The site on this DUF3501 family protein from Pseudomonadota posed a problem of mixed chemistry. Its helices and strands presented aromatic rings and methionines, which favor burial, close to charged side chains that are costly to strip of water without a partner. A nanobody had to accommodate both.

Target sequence: MSKLSRDDLYSLEKYSELRPGFRAEVMQHKKNRVLQVGPNVTLHFEDRKTMQYQIQEMLRAEKIFDAAGIQDELDAYNPLIPDGTNWKATMMVEFPDIDERKVALGRLIGVEDKTYVQVEGFDKVYPIADEDLERDTEDKTSSVHFLRFELTAEMIAAVKKGANIAVGVEHEHYAHRVDAVAPAMRDSLAADLAAAS

Starting nanobody: QVQLQESGGGLVQAGGSLRLSCAASGRTEDLQLMGWFRQAPGKEREFVTAIVLEYGATNYADSVKGRFTISRDNAKNTAYLQMNSLKPEDTAVYYCAGGASPLFFKESRFRYWGQGTQVTVSS

Backbone model:
């Protein structure tokens, strides 16, 4: 999956015209990219379309139209686009009750490292989490994490042939599993992967 | 654009509590992230906490973990910072900040800023 360039983006004027339709298309697309894993963890599997939407919304909201400003946004969001050998997700840990949140965040330290994907017939794949240096080290109380799941060539081939995908969290204080993502989500995730040739 | 207005600052003794509010107005539909930064005299401004408005996901600096709680009321376009067990080291000007992206908590991603409210914790 290729990264975005300035030529891939709509101008502010064009985006203003397209936005209602584009937002609707993105929201429909996200139905197959957002997965709840238990009551408190949501994974947003990012791709080119979700990142273009985030960039275009940022440019609109901040009225950024100069070449350097646009490139800054591209540089910030492009690393979240899958590379053809991986899946990339934003993990959000959510507790509606503030008192529950205070206790839970302390108990869920390291939960991002215990999140996995599993291609049918293969071992679990655990992520490289929060590789952005500006979020480095001791941010154990964050409830937003960036995850990268690297797949082997054999796993990619199996997914392209229709293998189911399981997703879960296996933490001492939080254990949940989706045994097989819905077919539409499976197909959407398969599209992130480059065909072996 | 988005305007942010803090309130609730003041003087409090160590061990005490204070609640800050940040009301957002203007184009609040553009606001996806709200948070708090603080700046002590002679120090760089530092991240305190933030909340993703749609999902309620939060991030806290280690220095305030367990003592400070961010919350929001989306109907009122307001974020709150409950500060408990205050220490003299918490003395600073506290700035409400907002961003258009729910994904990044870097200071540079908070494009909307309030004017700040003074919090002073006496020993």
């Amino acid at each position: 999956m290729s990264k975005l360039s300035r030529d891939d983006l709509y101008s502010l004027e064009k985006y203003s015209e397209l936005r209602p339709g584009f937002r609707a298309e993105v929201m429909q697309h996200k139905k197959n990219r957002v997965l709840q894993v238990g009551p408190n963890v949501t994974l947003h599997f990012e791709d080119r379309k979700t990142m273009q939407y985030q960039i275009q919304e940022m440019l609109r909201a901040e009225k950024i139209f100069d070449a350097a400003g646009i490139q800054d946004e591209l540089d910030a969001y492009n690393p979240l686009i899958p590379d053809g050998t991986n899946w990339k997700a934003t993990m959000m840990v959510e507790f509606p009750d503030i008192d529950e949140r205070k206790v839970a965040l302390g108990r869920l330290i390291g939960v991002e490292d215990k999140t996995y994907v599993q291609v049918e017939g293969f071992d679990k794949v655990y992520p490289i989490a929060d590789e952005d240096l500006e979020r480095d080290t001791e941010d154990k109380t964050s409830s937003v994490h960036f995850l990268r799941f690297e797949l082997t060539a054999e796993m990619i081939a199996a997914v392209k042939k229709g293998a189911n995908i399981a997703v879960g969290v296996e933490h001492e204080h939080y254990a949940h599993r989706v045994d097989a993502v819905a077919p539409a989500m499976r197909d959407s995730l398969a599209a992130d992967l480059a065909a072996a040739s | 654009q988005v305007q942010l207005q803090e309130s609730g600052g003041g003087l409090v003794q160590a061990g005490g509590s204070l609640r800050l509010s940040c009301a957002a107005s203007g184009r609040t539909e553009d606001l996806q992230l709200m948070g708090w930064f603080r700046q002590a005299p002679g120090k760089e401004r530092e991240f305190v906490t933030a909340i993703v408005l749609e999902y309620g996901a939060t991030n806290y600096a280690d220095s305030v973990k367990g003592r400070f709680t961010i919350s929001r009321d989306n109907a009122k376009n307001t974020a709150y910072l409950q500060m408990n067990s205050l220490k003299p080291e918490d003395t600073a000007v506290y700035y409400c900040a907002g961003g258009a992206s729910p994904l990044f908590f870097k200071e540079s991603r908070f494009r909307y800023w309030g004017q700040g409210t003074q919090v002073t914790v006496s020993s």

Nanobody residues are numbered sequentially along the chain. All structures and binding effects here were computed, and none was measured in the laboratory. Each candidate was built on and compared with the reference, the best design up to that point.

## Candidate 1: CDR3 position 109

R109->M was flagged for a large predicted loss of affinity. The arginine had formed a salt bridge with E73 on a target helix, whereas methionine only grazed target M58. A neutral side chain cannot pair with that carboxylate, which probably explained the cost.

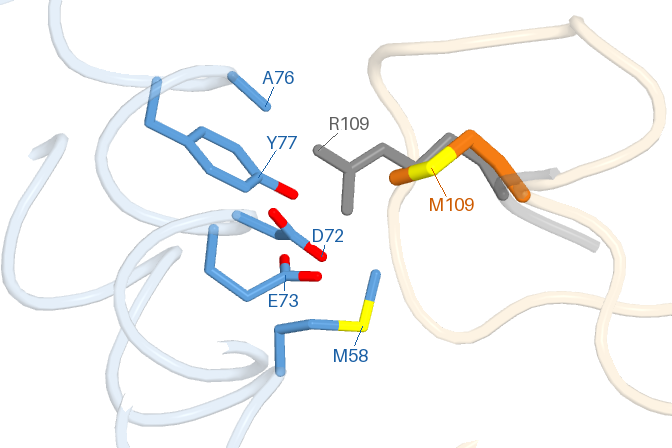
R109->M near target M58, E73 and Y77, with the old side chain gray, the new one orange and target residues blue. In every panel, a dashed line is a polar contact in that particular model; a bond that most other predictions lack is treated as absent in the text.

## Candidate 2: CDR3 position 111

With R111->I, the modelled complex was about as tight as before. Isoleucine gave up the salt bridge to target E62 but lay against that residue and target M58, while a few contacts shifted elsewhere. Either this bridge was worth little or the new nonpolar contact made up for it.

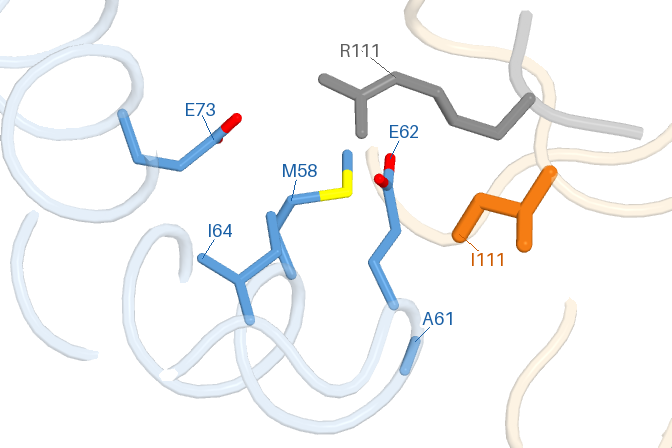
R111->I beside target M58, A61 and E62.

## Candidate 3: CDR3 position 104

F104->L badly hurt predicted binding. The phenylalanine had rested against target A76, Y77 and F146, where helix meets strand, and the variant could not be placed reliably. Leucine is hydrophobic too, so the patch seemed to need the size or flat face of a ring.

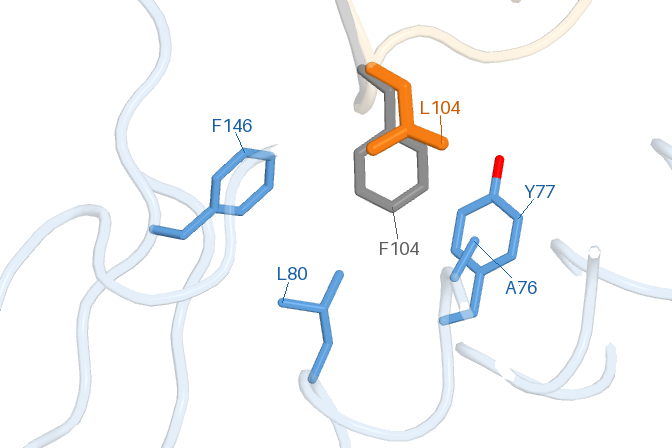
F104->L among target A76, Y77, L80 and F146.

## Candidate 4: positions 59 and 103

N59->Y + L103->I was expected to weaken the complex greatly. In CDR2, N59 had hydrogen-bonded to target D139 and touched S142, while L103 in CDR3 had nestled against target Y77, T90 and F146. No dependable binding mode emerged, and the bulkier tyrosine and the altered branching of isoleucine were both possible causes.

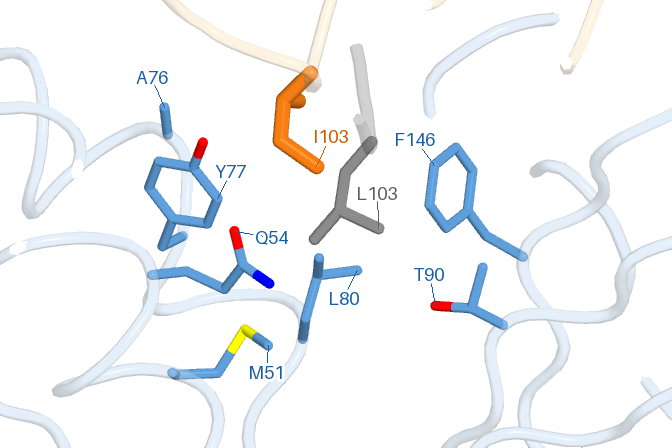
L103->I with target Y77, T90 and F146.

## Candidate 5: positions 55 and 106

The computed effect of Y55->I + K106->N was a steep reduction in binding. The CDR2 tyrosine had covered target H44, M92 and E94, while the CDR3 lysine only brushed target E134. Losing the ring looked the likelier problem, but the variant had no convincing placement, and this pair alone could not settle the matter.

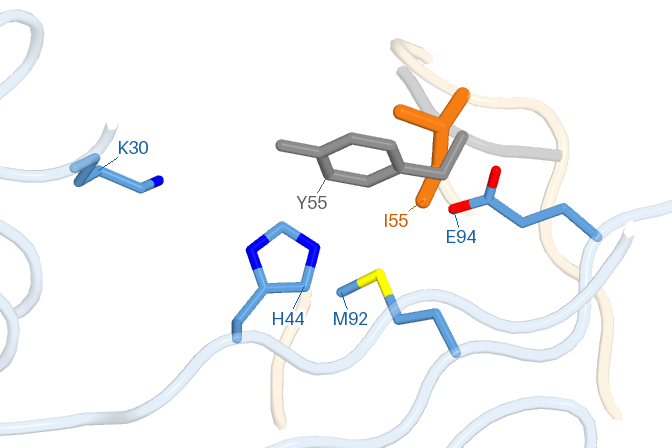
Y55->I near target H44, M92 and E94.

## Candidate 6: CDR2 position 59

N59->R appeared unfavorable to binding in the model, so the reference stayed. Arginine might have paired with target D139, but it lost the asparagine's hydrogen bond there and its contact with target S142, merely skimming T141. Framework T69 also left target K102. The longer side chain apparently fitted this stretch poorly.

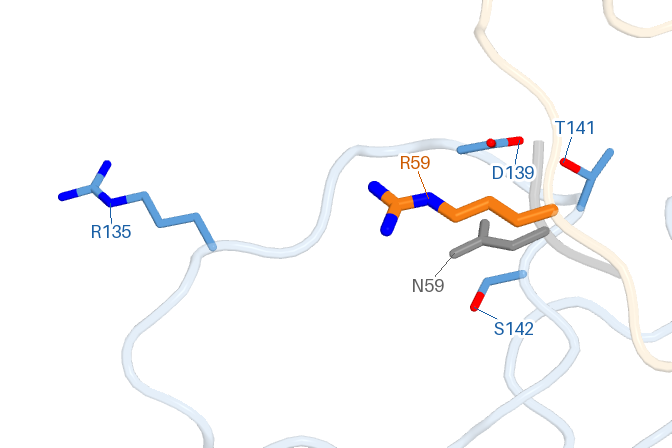
N59->R alongside target D139, T141 and S142.

## Candidate 7: CDR3 position 111

R111->K registered as making little difference to predicted affinity and was not kept. Lysine still touched target E62 but formed no salt bridge. Since isoleucine had fared similarly, that ion pair looked dispensable.

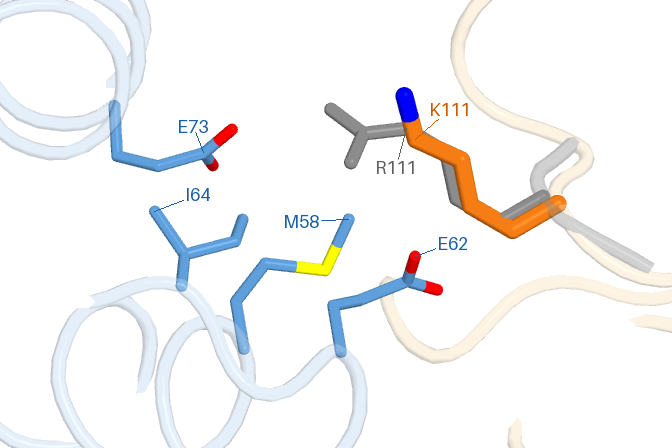
R111->K with target M58, E62 and I64.

## Candidate 8: positions 57 and 101

When A57->S + S101->G was introduced, the predicted complex was far weaker. A57 in CDR2 had sat against target M92 and S143, and S101 in CDR3 had hydrogen-bonded to target Y77. The variant found no trustworthy orientation. Added polarity beside a methionine, a missing hydroxyl or a looser CDR3 could each have contributed.

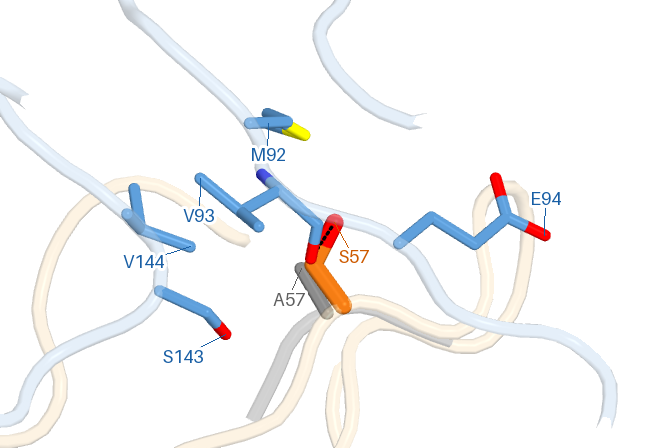
A57->S next to target M92, S143 and V144.

## Candidate 9: CDR3 position 101

Evaluated computationally, S101->I hurt binding severely. Isoleucine could not replace the serine's hydrogen bond to target Y77, and it brought branched bulk close to the loop backbone. With no reliable model of the complex, crowding and lost polarity could not be told apart.

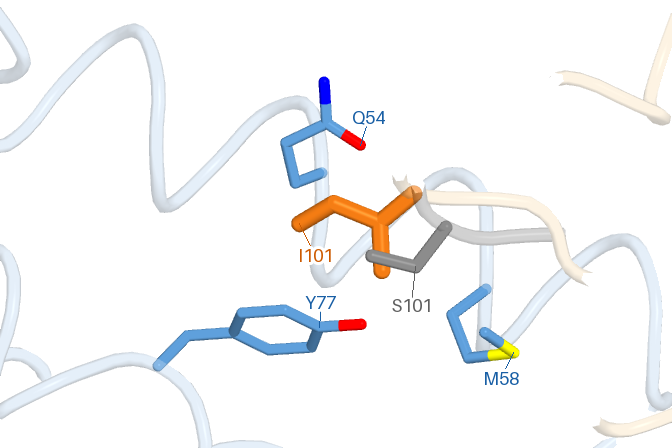
S101->I near target Q54, M58 and Y77.

## Candidate 10: positions 57 and 103

A57->V + L103->P was expected to leave the complex much weaker, and its geometry was uncertain. Valine added bulk where alanine had met target M92 and S143. Proline constrained CDR3 and removed the leucine's reach toward target Y77, T90 and F146. Either swap might have been enough.

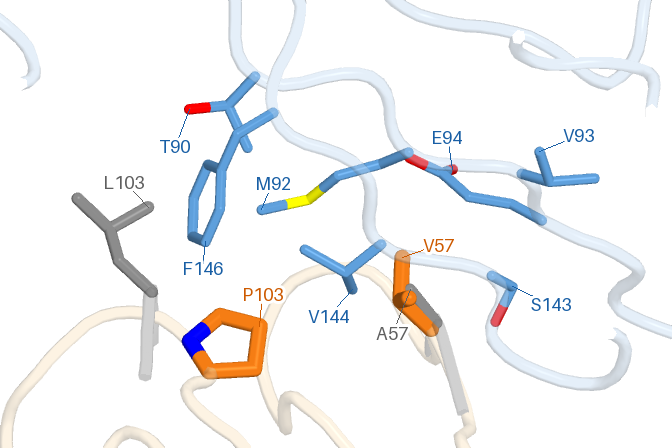
L103->P + A57->V laid onto the earlier design's pose, with target T90, M92, S143 and F146.

## Candidate 11: positions 56 and 101

Against the reference, G56->L + S101->R gave a large reduction in predicted binding. The CDR2 glycine had only just reached the target's R101, and the binder's serine had bonded to target Y77. Both replacements demanded much more room, a plausible cause, although no credible complex was available to show a clash.

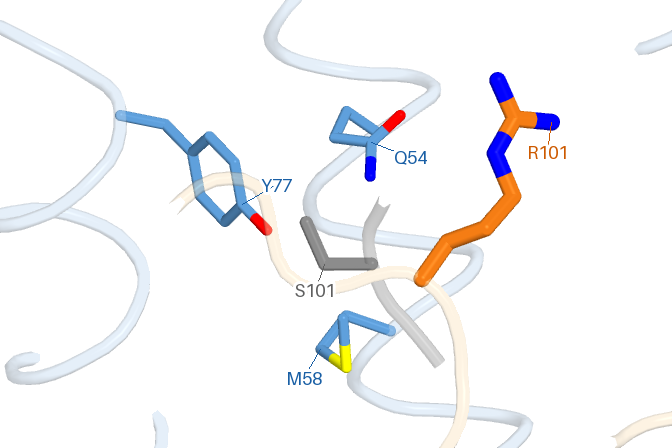
S101->R with target Q54, M58 and Y77.

## Candidate 12: CDR3 position 106

K106->N on its own seemed favorable to predicted binding and became the reference. Lysine had made glancing contact with target E134, and asparagine had no persistent partner, so local contacts did not explain the gain.

Elsewhere, binder F47 and N59 met target K140, and framework Y60 formed a main-chain hydrogen bond with the backbone of target T141, while binder T58 lost a bond to target S143. The nanobody may have settled slightly differently. This result also pointed to Y55->I as the damaging swap in candidate 5.

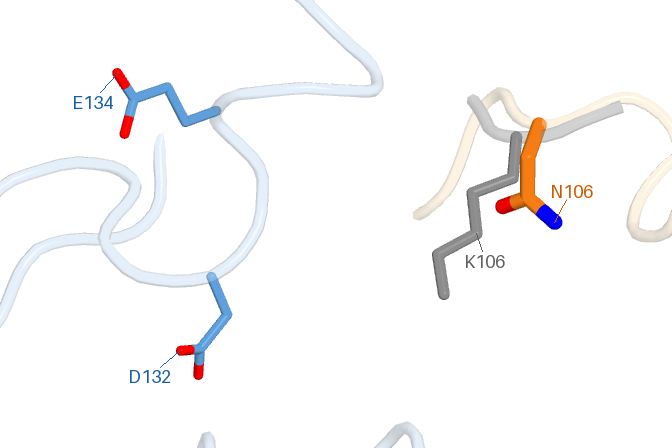
K106->N near target D132 and E134.

## Candidate 13: CDR3 positions 101 and 112

S101->D + Y112->F was flagged for a predicted loss of affinity. Aspartate preserved the serine's contact with target M58 and hydrogen bond to Y77. Phenylalanine, lacking a hydroxyl, lost the tyrosine's bond to the backbone of target A61, and framework D62 lost touch with target K140. The missing hydroxyl or a partly buried new charge could have been responsible.

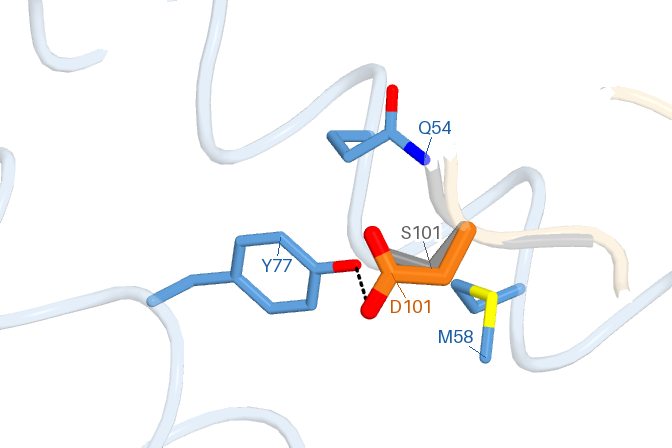
S101->D beside target Q54, M58 and Y77.

## Candidate 14: CDR3 position 100

With A100->I, the modelled complex was weaker. Alanine had fitted against M58 and E62 on a target helix, while isoleucine met M58 and A61. Binder L103 gained contacts, but S101 slipped off target M58 and F104 off target F146, suggesting that the extra bulk displaced the loop.

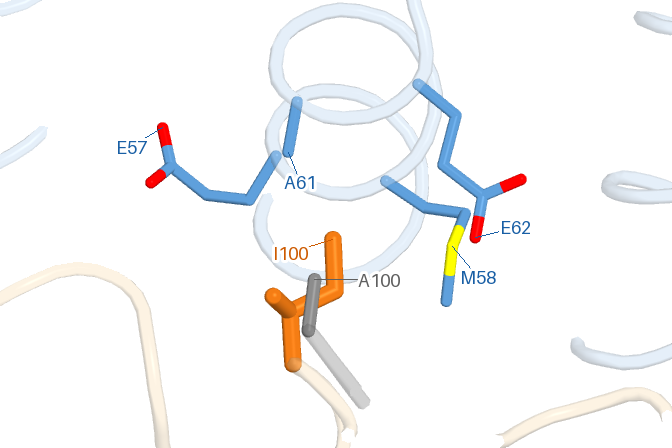
A100->I against target M58, A61 and E62.

## Candidate 15: CDR3 position 104

F104->R sharply hurt computed binding, leaving no well-defined complex. It put a flexible, charged side chain where the ring had contacted target A76, Y77 and F146. Burying that charge would be costly, and like leucine, arginine supplied no aromatic ring.

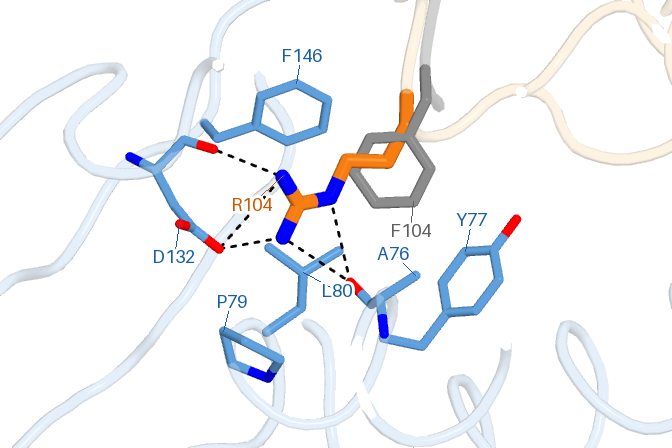
F104->R with target A76, Y77, L80 and F146.

## Candidate 16: CDR3 position 100

A100->W was expected to weaken the complex drastically, and the variant could not be positioned with any certainty. An indole now replaced the methyl that had faced target M58 and E62. The decline from alanine through isoleucine to tryptophan suggested a tight limit on size.

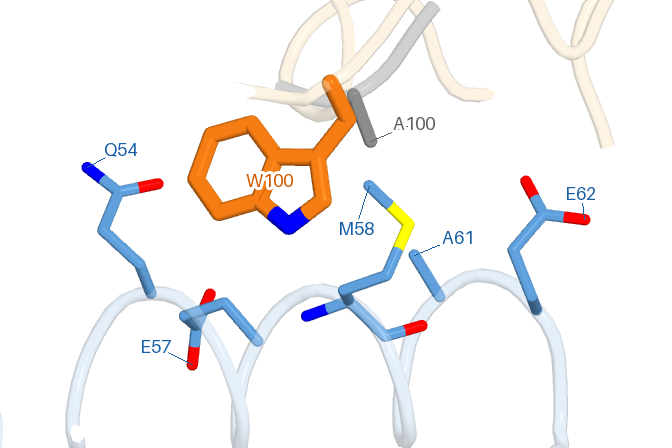
A100->W near target E57, M58, A61 and E62.

## Candidate 17: CDR3 positions 102 and 104

The predicted effect of P102->N + F104->Y was an improvement, and both swaps entered the reference. Proline had simply leaned on target Q54, whereas asparagine hydrogen-bonded to it. Tyrosine kept the ring contacts with target A76, Y77 and F146 and added a hydrogen bond to the A76 backbone.

CDR2 shifted too, with T58 regaining its bond to target S143, Y55 leaving target H44 and A57 leaving target M92. Both new polar groups found partners, which plausibly helped, but neither swap was tested alone.

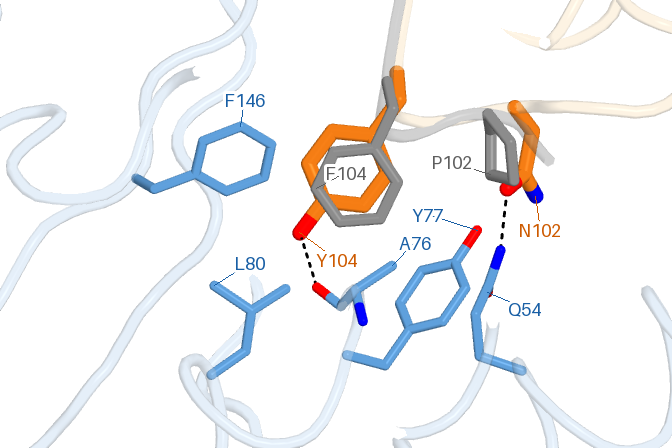
F104->Y + P102->N with target Q54, A76, Y77 and F146.

## Candidate 18: positions 59 and 101

In the model, N59->Q + S101->V seemed strongly unfavorable to binding and gave no reliable arrangement. In this reference, N59 lay against target K140 and S142, and S101 only lightly touched target M58 and E62. Both swaps enlarged a side chain, as had the unfavorable single swaps at these positions, but their shares could not be separated.

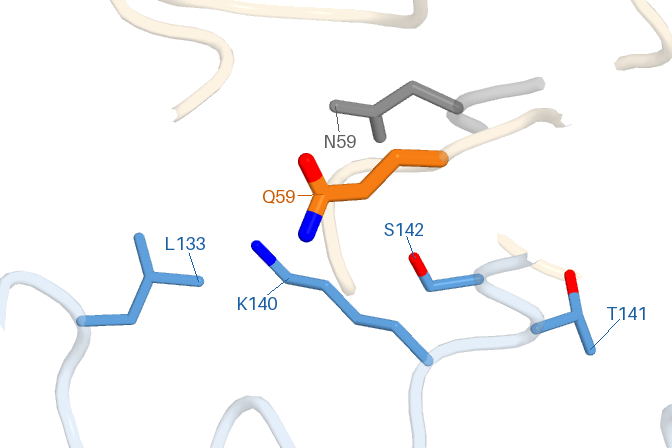
N59->Q alongside target K140, T141 and S142.

## What the target favored

The best design was candidate 17, carrying P102->N + F104->Y + K106->N. Its predicted binding was far better than that of the start, with moderate confidence in the modelled interface.

Final nanobody: QVQLQESGGGLVQAGGSLRLSCAASGRTEDLQLMGWFRQAPGKEREFVTAIVLEYGATNYADSVKGRFTISRDNAKNTAYLQMNSLKPEDTAVYYCAGGASNLYFNESRFRYWGQGTQVTVSS

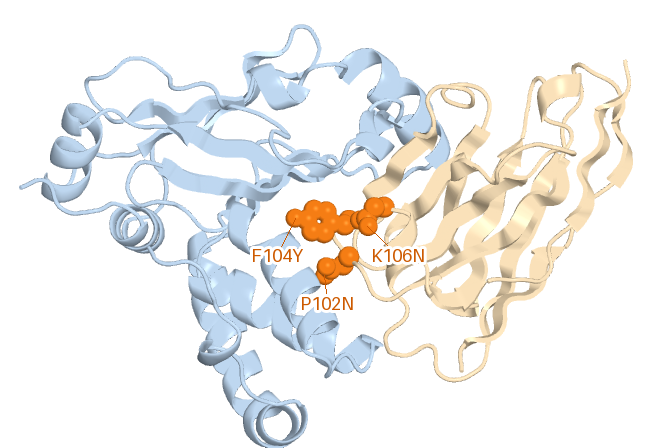
The final complex, with the target pale blue, the binder pale orange and side chains that differ from the start as orange spheres.

The predictions favored a CDR3 that covered target Y77 and F146 with leucine at 103 and an aromatic ring at 104, and that offered arginine at 109 to target E73. The best combination had tyrosine at 104 reaching the target's A76 backbone and asparagine at 102 meeting target Q54. Asparagine was preferred to lysine at 106, while 111 tolerated losing its salt bridge.

On the other side, binder T58, Y60 and D62 paired backbone to backbone with the target's D139 to S143 stretch. The models favored keeping the compact asparagine at 59 there, and probably the tyrosine at 55 over target M92.

Above all, the predictions argued against enlarging the binder's A100, putting bulk at S101, removing the ring at 104 or neutralizing R109. They favored a closely fitting hydrophobic center with small neighbors and polar groups placed where the target could answer them.